Variants of a nanobody designed against a bacterial DUF3768 domain-containing protein

The starting design is a nanobody that rests all three of its binding loops (CDRs) on the strands and loops of a bacterial DUF3768 domain-containing protein. All structures here are modeled, so every effect on binding is a prediction and not a measurement.

Target sequence: MDAIMNDVKVQRIALLNDAFRKSGFGVVLTCGVQSVHDLQVLLKAVREFNSFDENNDPYGERDFGRINWFGDKVFWKIDYYNRSMDAWEDPLSPNCQRVLTVMLADEY

Starting design: QLQLVESGGGLVQAGGSMRLSCAASGTLGDYIVGWHRQAPGKQRELVAKILAVRIYYDDSVKGRFTISRDNTKNTVYLQMNSLKVEDTAVYYCAARLVVKKDEKYWGQGTQVTVSS

Backbone model:
Amino acid sequence: MDAIMNDVKVQRIALLNDAFRKSGFGVVLTCGVQSVHDLQVLLKAVREFNSFDENNDPYGERDFGRINWFGDKVFWKIDYYNRSMDAWEDPLSPNCQRVLTVMLADEY
Amino acid sequence: QLQLVESGGGLVQAGGSMRLSCAASGTLGDYIVGWHRQAPGKQRELVAKILAVRIYYDDSVKGRFTISRDNTKNTVYLQMNSLKVEDTAVYYCAARLVVKKDEKYWGQGTQVTVSS
């Protein structure tokens, strides 16, 4: 049940997060990120992001990443909302709404 | 600081329609924007929310109210159809940043009165 079941659960979360991020659906852009160099290419880089390591992604959920983009530090992050968007929701719940936000590091 | 100004409220007969507008002083793309209402003697309650393509409605208004956004005008709308006397309330626009959830802004409210 233990560590093996937790690893399976985390791997399922990561697969859902990857699929969601690669879809490009419903991305939220902060004010600062809309001024970056070549925003559409940045968004493609976010969709194709694969630079996860044990420091960036210690729990293996693949829900956060950093991109250095023409001198800007850009973050992307997936948050898990309930249906009314007022609280966290279990990322494996059928009621979970994923939101991917792309932001500058100083907006986080 | 983001400023929100509601408009469009007034008096309407039951069964009628009304459109509320919430004009913002800046871009709303990274805000969760919502309409709340407070009837006399009742607590303020959530009516609808919008974030990007995501929309939520309270069960009491689902199918009758439609929230929408015009990003070119920095404005969020609430189209209210098939109005009932029970919809009588002060309607408030609220906005909260997705990334900094402690920054929540409210408008001053607009009165909607539904007469029978």

Residues are numbered sequentially along each chain, not by an antibody scheme. In CDR1, Asp30 lies against target Thr30, and Ile32 against target Tyr81. In CDR2, Lys49 and Arg54 hydrogen-bond to the target backbone, Leu51 sits among target Val28, Met85 and Val99, and Val53 and Tyr56 touch target Phe25 and Ser84, respectively. CDR3 places its own Val99 on target Thr101 and Met103, and Lys101 on target Tyr81.

The first candidate changes binder Asp30 to Ser and Ala52 to Asn, and is predicted to boost binding greatly. Ser30 stays on target Thr30 but loses the hydrogen bond to the backbone of target Cys31. Where alanine only grazed the target, Asn52 bonds to the backbone of target Gly26 and Val27, and binder Ile32 now also reaches target Met85. An amide suits exposed loop backbone and may explain the gain, although neither change is tested alone. This becomes the working design.

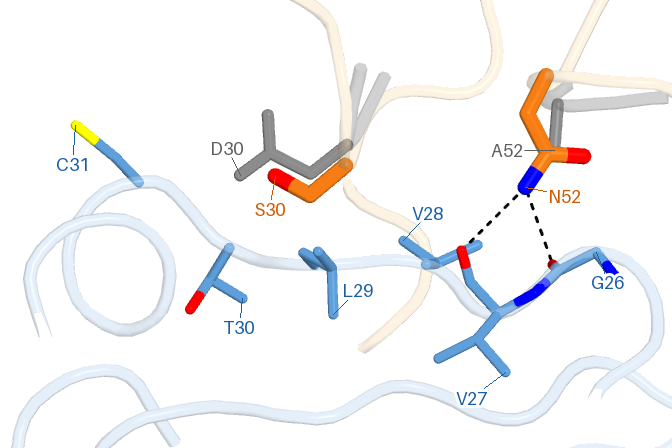
Asp30 to Ser and Ala52 to Asn beside target Gly26, Val27, Thr30 and Cys31, with old side chains gray, new ones orange and target residues blue. Throughout, dashed lines are the polar contacts of just the one model drawn; the text counts only contacts that most of the models share.

Changing binder Gly29 to Thr, Arg54 to Leu and Glu103 to Leu is predicted to diminish binding. Thr29 adds hydrogen bonds to target Gln34 and the backbone of target Leu29, while position 103 has no lasting contact either way. Leu54, however, cannot make arginine's bonds to the backbone of target Gly26 and Arg98, a loss that plausibly outweighs the additions. The working design stands.

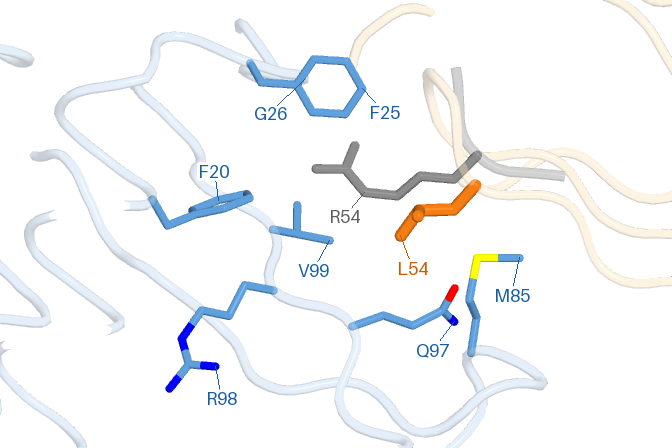
Arg54 to Leu near target Gly26, Met85, Gln97 and Arg98.

Binder Gly29 to Asn with Arg96 to Lys is predicted to be tolerated, leaving binding about the same. Both positions only skim the target before and after, and a new contact between binder Thr27 and target Cys31 brings no evident benefit. Neither change is kept.

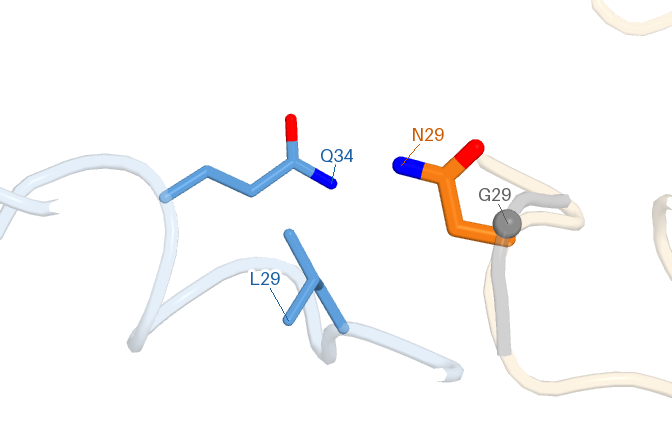
Gly29 to Asn beside target Leu29 and Gln34.

Replacing binder Ser30 with Pro is computed to be unfavorable. Both residues rest on target Thr30, so the contacts do not explain the difference. Proline may constrain CDR1 in an unhelpful way, and serine stays.

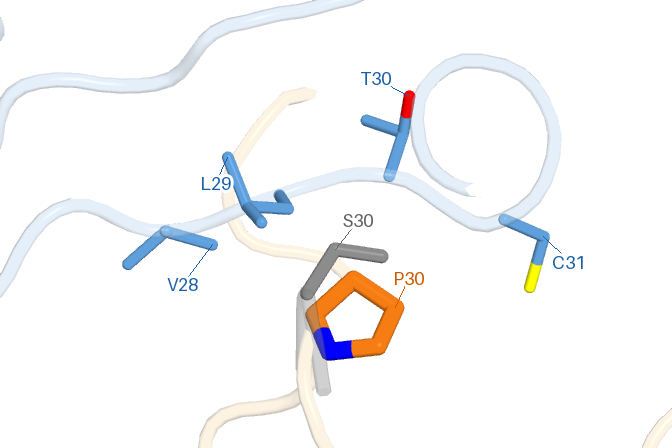
Ser30 to Pro beside target Val28, Leu29, Thr30 and Cys31.

The change of binder Val98 to Phe is predicted to destabilize the complex severely. Valine touches target Val99 and makes a backbone hydrogen bond to target Tyr81. Phenylalanine touches both but loses the bond. Binder Ile32 also comes away from target Tyr81 and Met85, and binder Lys49 loses its bond to that methionine's backbone. The ring seems too bulky to fit without displacing its neighbors, and valine is retained.

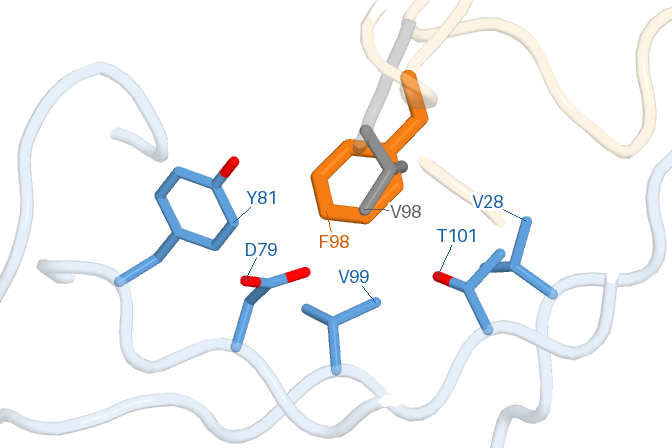
Val98 to Phe among target Asp79, Tyr81, Val99 and Thr101.

A candidate changing binder Ser30 to Ile is expected to be a weaker binder and is set aside. Isoleucine reaches target Val28 as well as Thr30, and binder Arg96 gains a bond to the backbone of target Asp86, but binder Leu51 parts from target Met85. Together with the proline result, this suggests that a small polar side chain suits position 30 better than a nonpolar one.

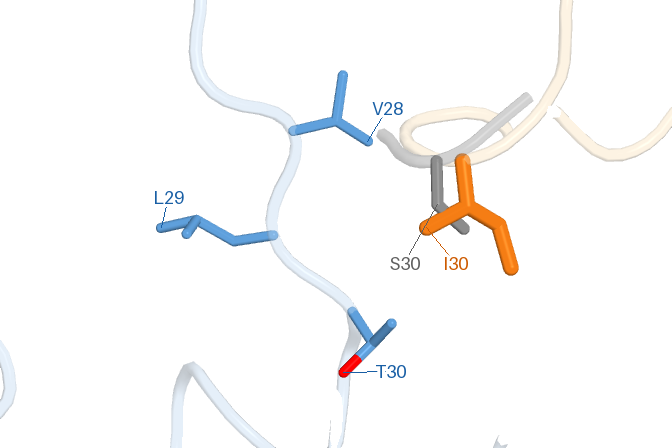
Ser30 to Ile beside target Val28, Leu29 and Thr30.

Together, binder Arg54 to Asp and Arg96 to Met are predicted to be highly damaging and are not adopted. No reliable bound arrangement emerges, so new contacts cannot be read. Aspartate is short and cannot donate arginine's hydrogen bonds to the target backbone, a likely cause, though the methionine may contribute.

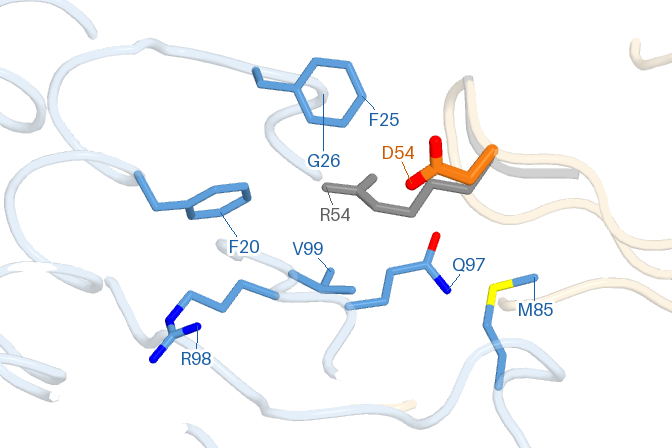
Arg54 to Asp, laid onto the working design's pose, near target Gly26, Gln97 and Arg98.

Changing binder Ile32 to Asp is predicted to diminish binding sharply. The nanobody's placement on the target again becomes uncertain. Isoleucine lies against the ring of target Tyr81 and the nonpolar side chain of target Met85, where a carboxylate would probably shed water with little in return. Isoleucine remains.

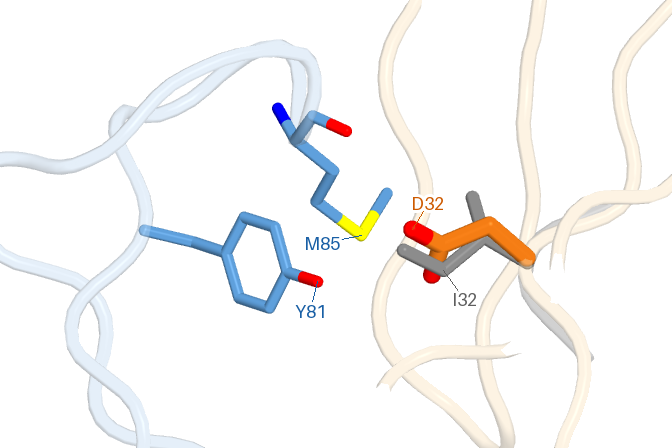
Ile32 to Asp, superimposed on the working design's pose, beside target Tyr81 and Met85.

Binder Arg54 to Ile is computed to be unfavorable. Isoleucine touches target Met85 and Gln97 but gives up the backbone bonds to target Gly26 and Arg98 and the contact with target Val99. Nonpolar contact appears to be a poor substitute for arginine's reach and hydrogen bonding, and the change is dropped.

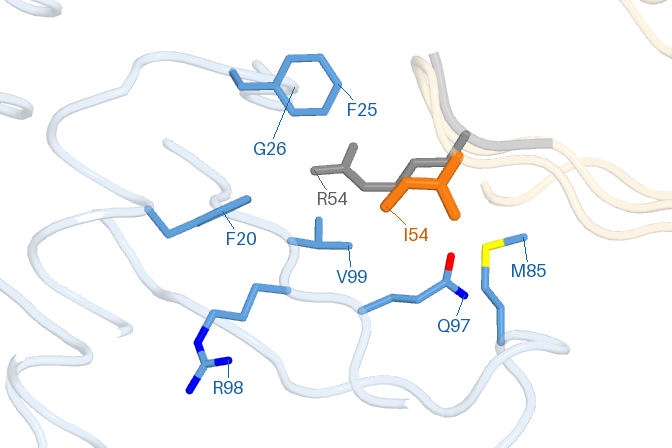
Arg54 to Ile near target Gly26, Met85, Gln97 and Arg98.

Replacing binder Arg96 with Asn is predicted to be advantageous. Arginine only brushed target Met85 and Asp86, and asparagine only brushes target Tyr81. The new contacts lie elsewhere, with binder Arg54 meeting target Met85 and binder Val98 meeting target Asp79. A shorter, neutral residue may let its neighbors settle closer. Asn96 joins the working design.

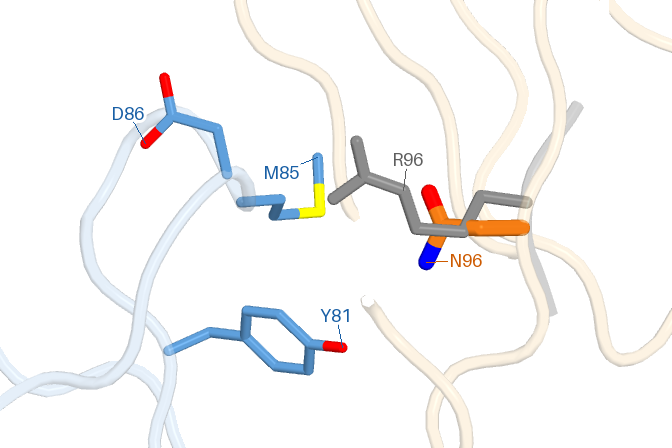
Arg96 to Asn near target Tyr81, Met85 and Asp86.

On this background, binder Arg54 to Leu is predicted to destabilize the complex greatly. Leucine keeps contact with target Met85 and Gln97 but forfeits the backbone bonds, and binder Val98 separates from target Asp79 and Val99. Arginine, which is retained, thus seems to help seat CDR3 as well as its own loop.

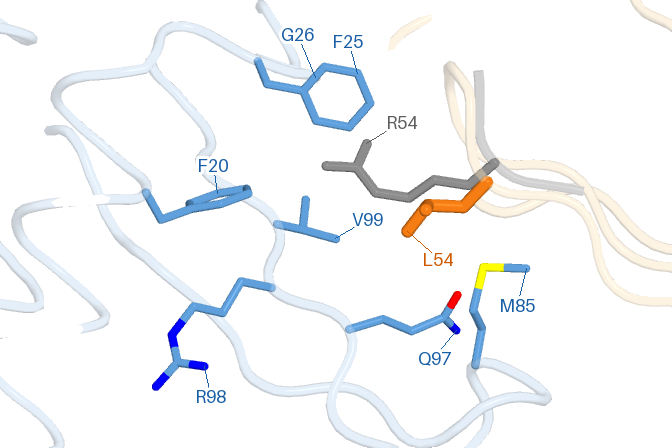
Arg54 to Leu among target Gly26, Met85, Gln97, Arg98 and Val99.

Pairing binder Arg54 to Leu with binder Val99 to Ile is expected to give a weaker binder than the working design. The same losses recur at binder positions 54 and 98. Ile99 stays on target Thr101 and Met103 and trades target Tyr108 for Glu107. The setback is smaller than with Leu54 alone, so isoleucine may partly compensate, but neither change is carried forward.

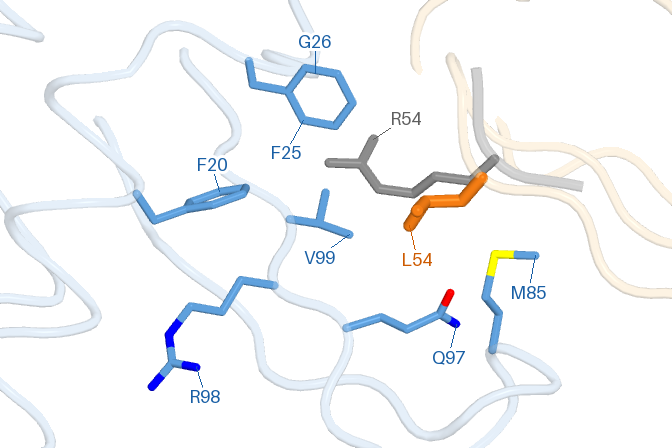
Arg54 to Leu with target Phe25, Gly26, Met85 and Gln97.

The combination of binder Leu51 to Asp, Arg54 to Gly and Tyr56 to Ile is predicted to be severely damaging. It yields no dependable model of the complex and is discarded. It would put a charge against nonpolar target Val28, Met85 and Val99, remove arginine's hydrogen bonds, and take an aromatic ring away from target Arg83 and Ser84. Any of these could contribute.

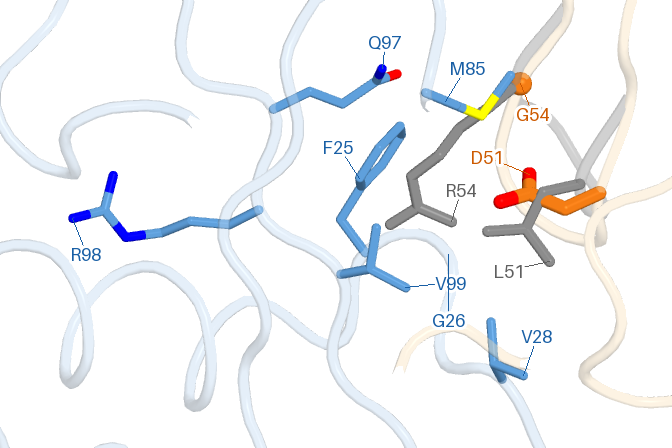
Arg54 to Gly and Leu51 to Asp, laid onto the working design's pose, near target Gly26, Val28, Met85 and Val99.

Changing binder Gly29 to Thr, Leu97 to Asp and Glu103 to Leu is predicted to stabilize the complex. Thr29 again bonds to target Gln34 and the backbone of target Leu29, and binder Thr27 meets target Cys31. Neither Asp97 nor Leu103 holds a steady contact. Binder Lys101 reaches target Asp79, though close to the like charge of target Lys77, while binder Arg54 and Val98 lose some packing. Thr29 offers the most direct explanation, now with Arg54 present, but its share is not isolated. All three changes enter the working design.

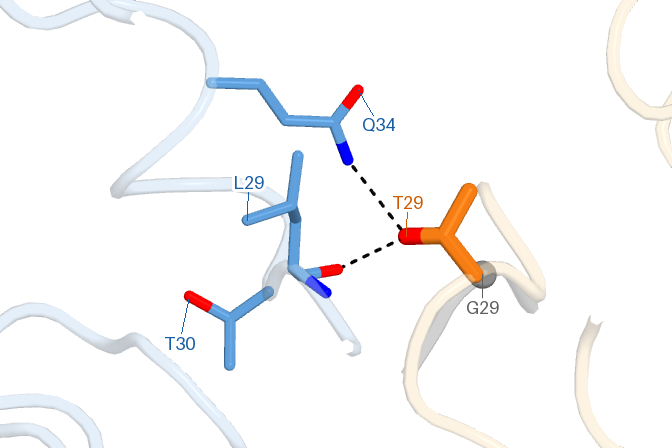
Gly29 to Thr beside target Leu29, Thr30 and Gln34.

Binder Ile32 to Arg with Ile50 to Leu is computed to be strongly unfavorable, and both isoleucines stay. The models give no trustworthy placement for this candidate. Ile50 only grazed target Met85, so the likelier cause is a charge replacing Ile32 against target Tyr81 and Met85, as with aspartate earlier.

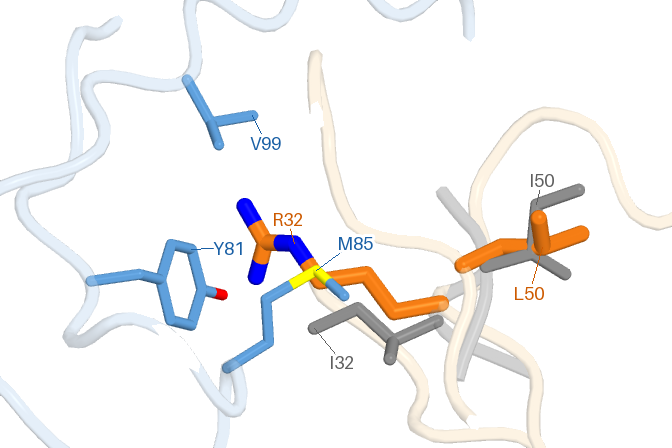
Ile32 to Arg and Ile50 to Leu, superimposed on the working design's pose, near target Tyr81, Met85 and Val99.

Changing binder Lys49 to Gln and Arg54 to Ile is predicted to diminish binding. The shorter Gln49 loses the bonds to the backbone of target Ser84 and Met85, and Ile54 loses those to target Gly26 and Arg98. Binder Leu51 regains target Met85, apparently without making up the difference. Since Ile54 alone was already unfavorable, the cost of Gln49 is unclear. Neither is kept.

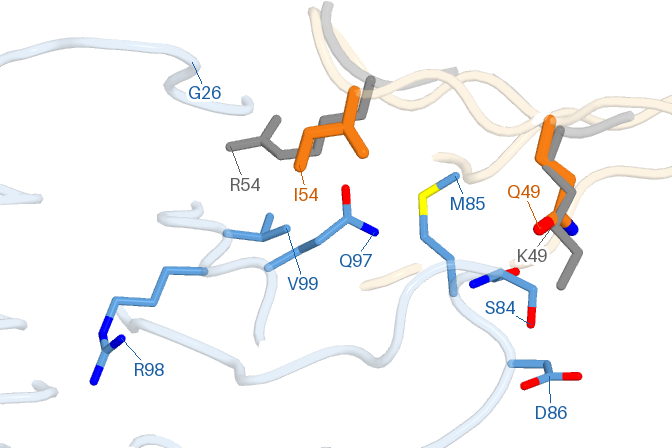
Arg54 to Ile and Lys49 to Gln near target Gly26, Ser84, Met85 and Arg98.

The best design overall carries Gly29 to Thr, Asp30 to Ser, Ala52 to Asn, Arg96 to Asn, Leu97 to Asp and Glu103 to Leu. It is expected to be a far stronger binder than the start, and its interface is modeled with confidence.

Final design: QLQLVESGGGLVQAGGSMRLSCAASGTLTSYIVGWHRQAPGKQRELVAKILNVRIYYDDSVKGRFTISRDNTKNTVYLQMNSLKVEDTAVYYCAANDVVKKDLKYWGQGTQVTVSS

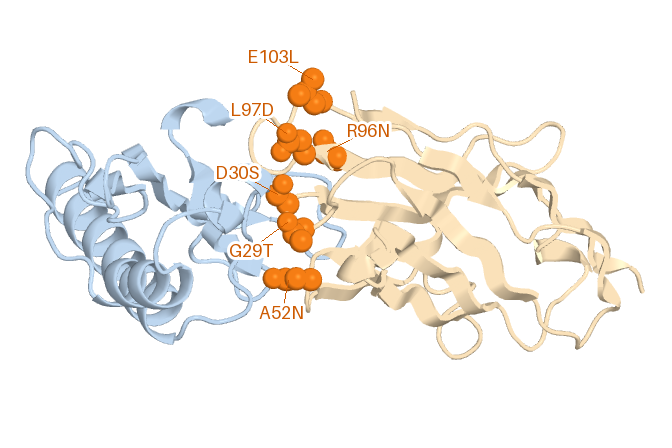
The whole final complex, with the target pale blue, the binder pale orange and side chains that differ from the start as orange spheres.

Against this target, the predictions favor a binder that hydrogen-bonds to exposed backbone around a nonpolar patch. The best support is for a long hydrogen-bond donor, arginine, at binder position 54, an uncharged, nonpolar residue at 32 against target Tyr81 and Met85, and a compact one at 98. They also favor small polar Ser30 and neutral Asn96. Binder Thr29, Lys49 and Asn52 add backbone bonds, Leu51 and Val99 add nonpolar contact, and Lys101 forms a salt bridge with target Asp79, though their individual worth is less certain. The predictions disfavor nonpolar or short replacements for Arg54, either charge at 32, a bulky ring at 98, and proline or isoleucine at 30.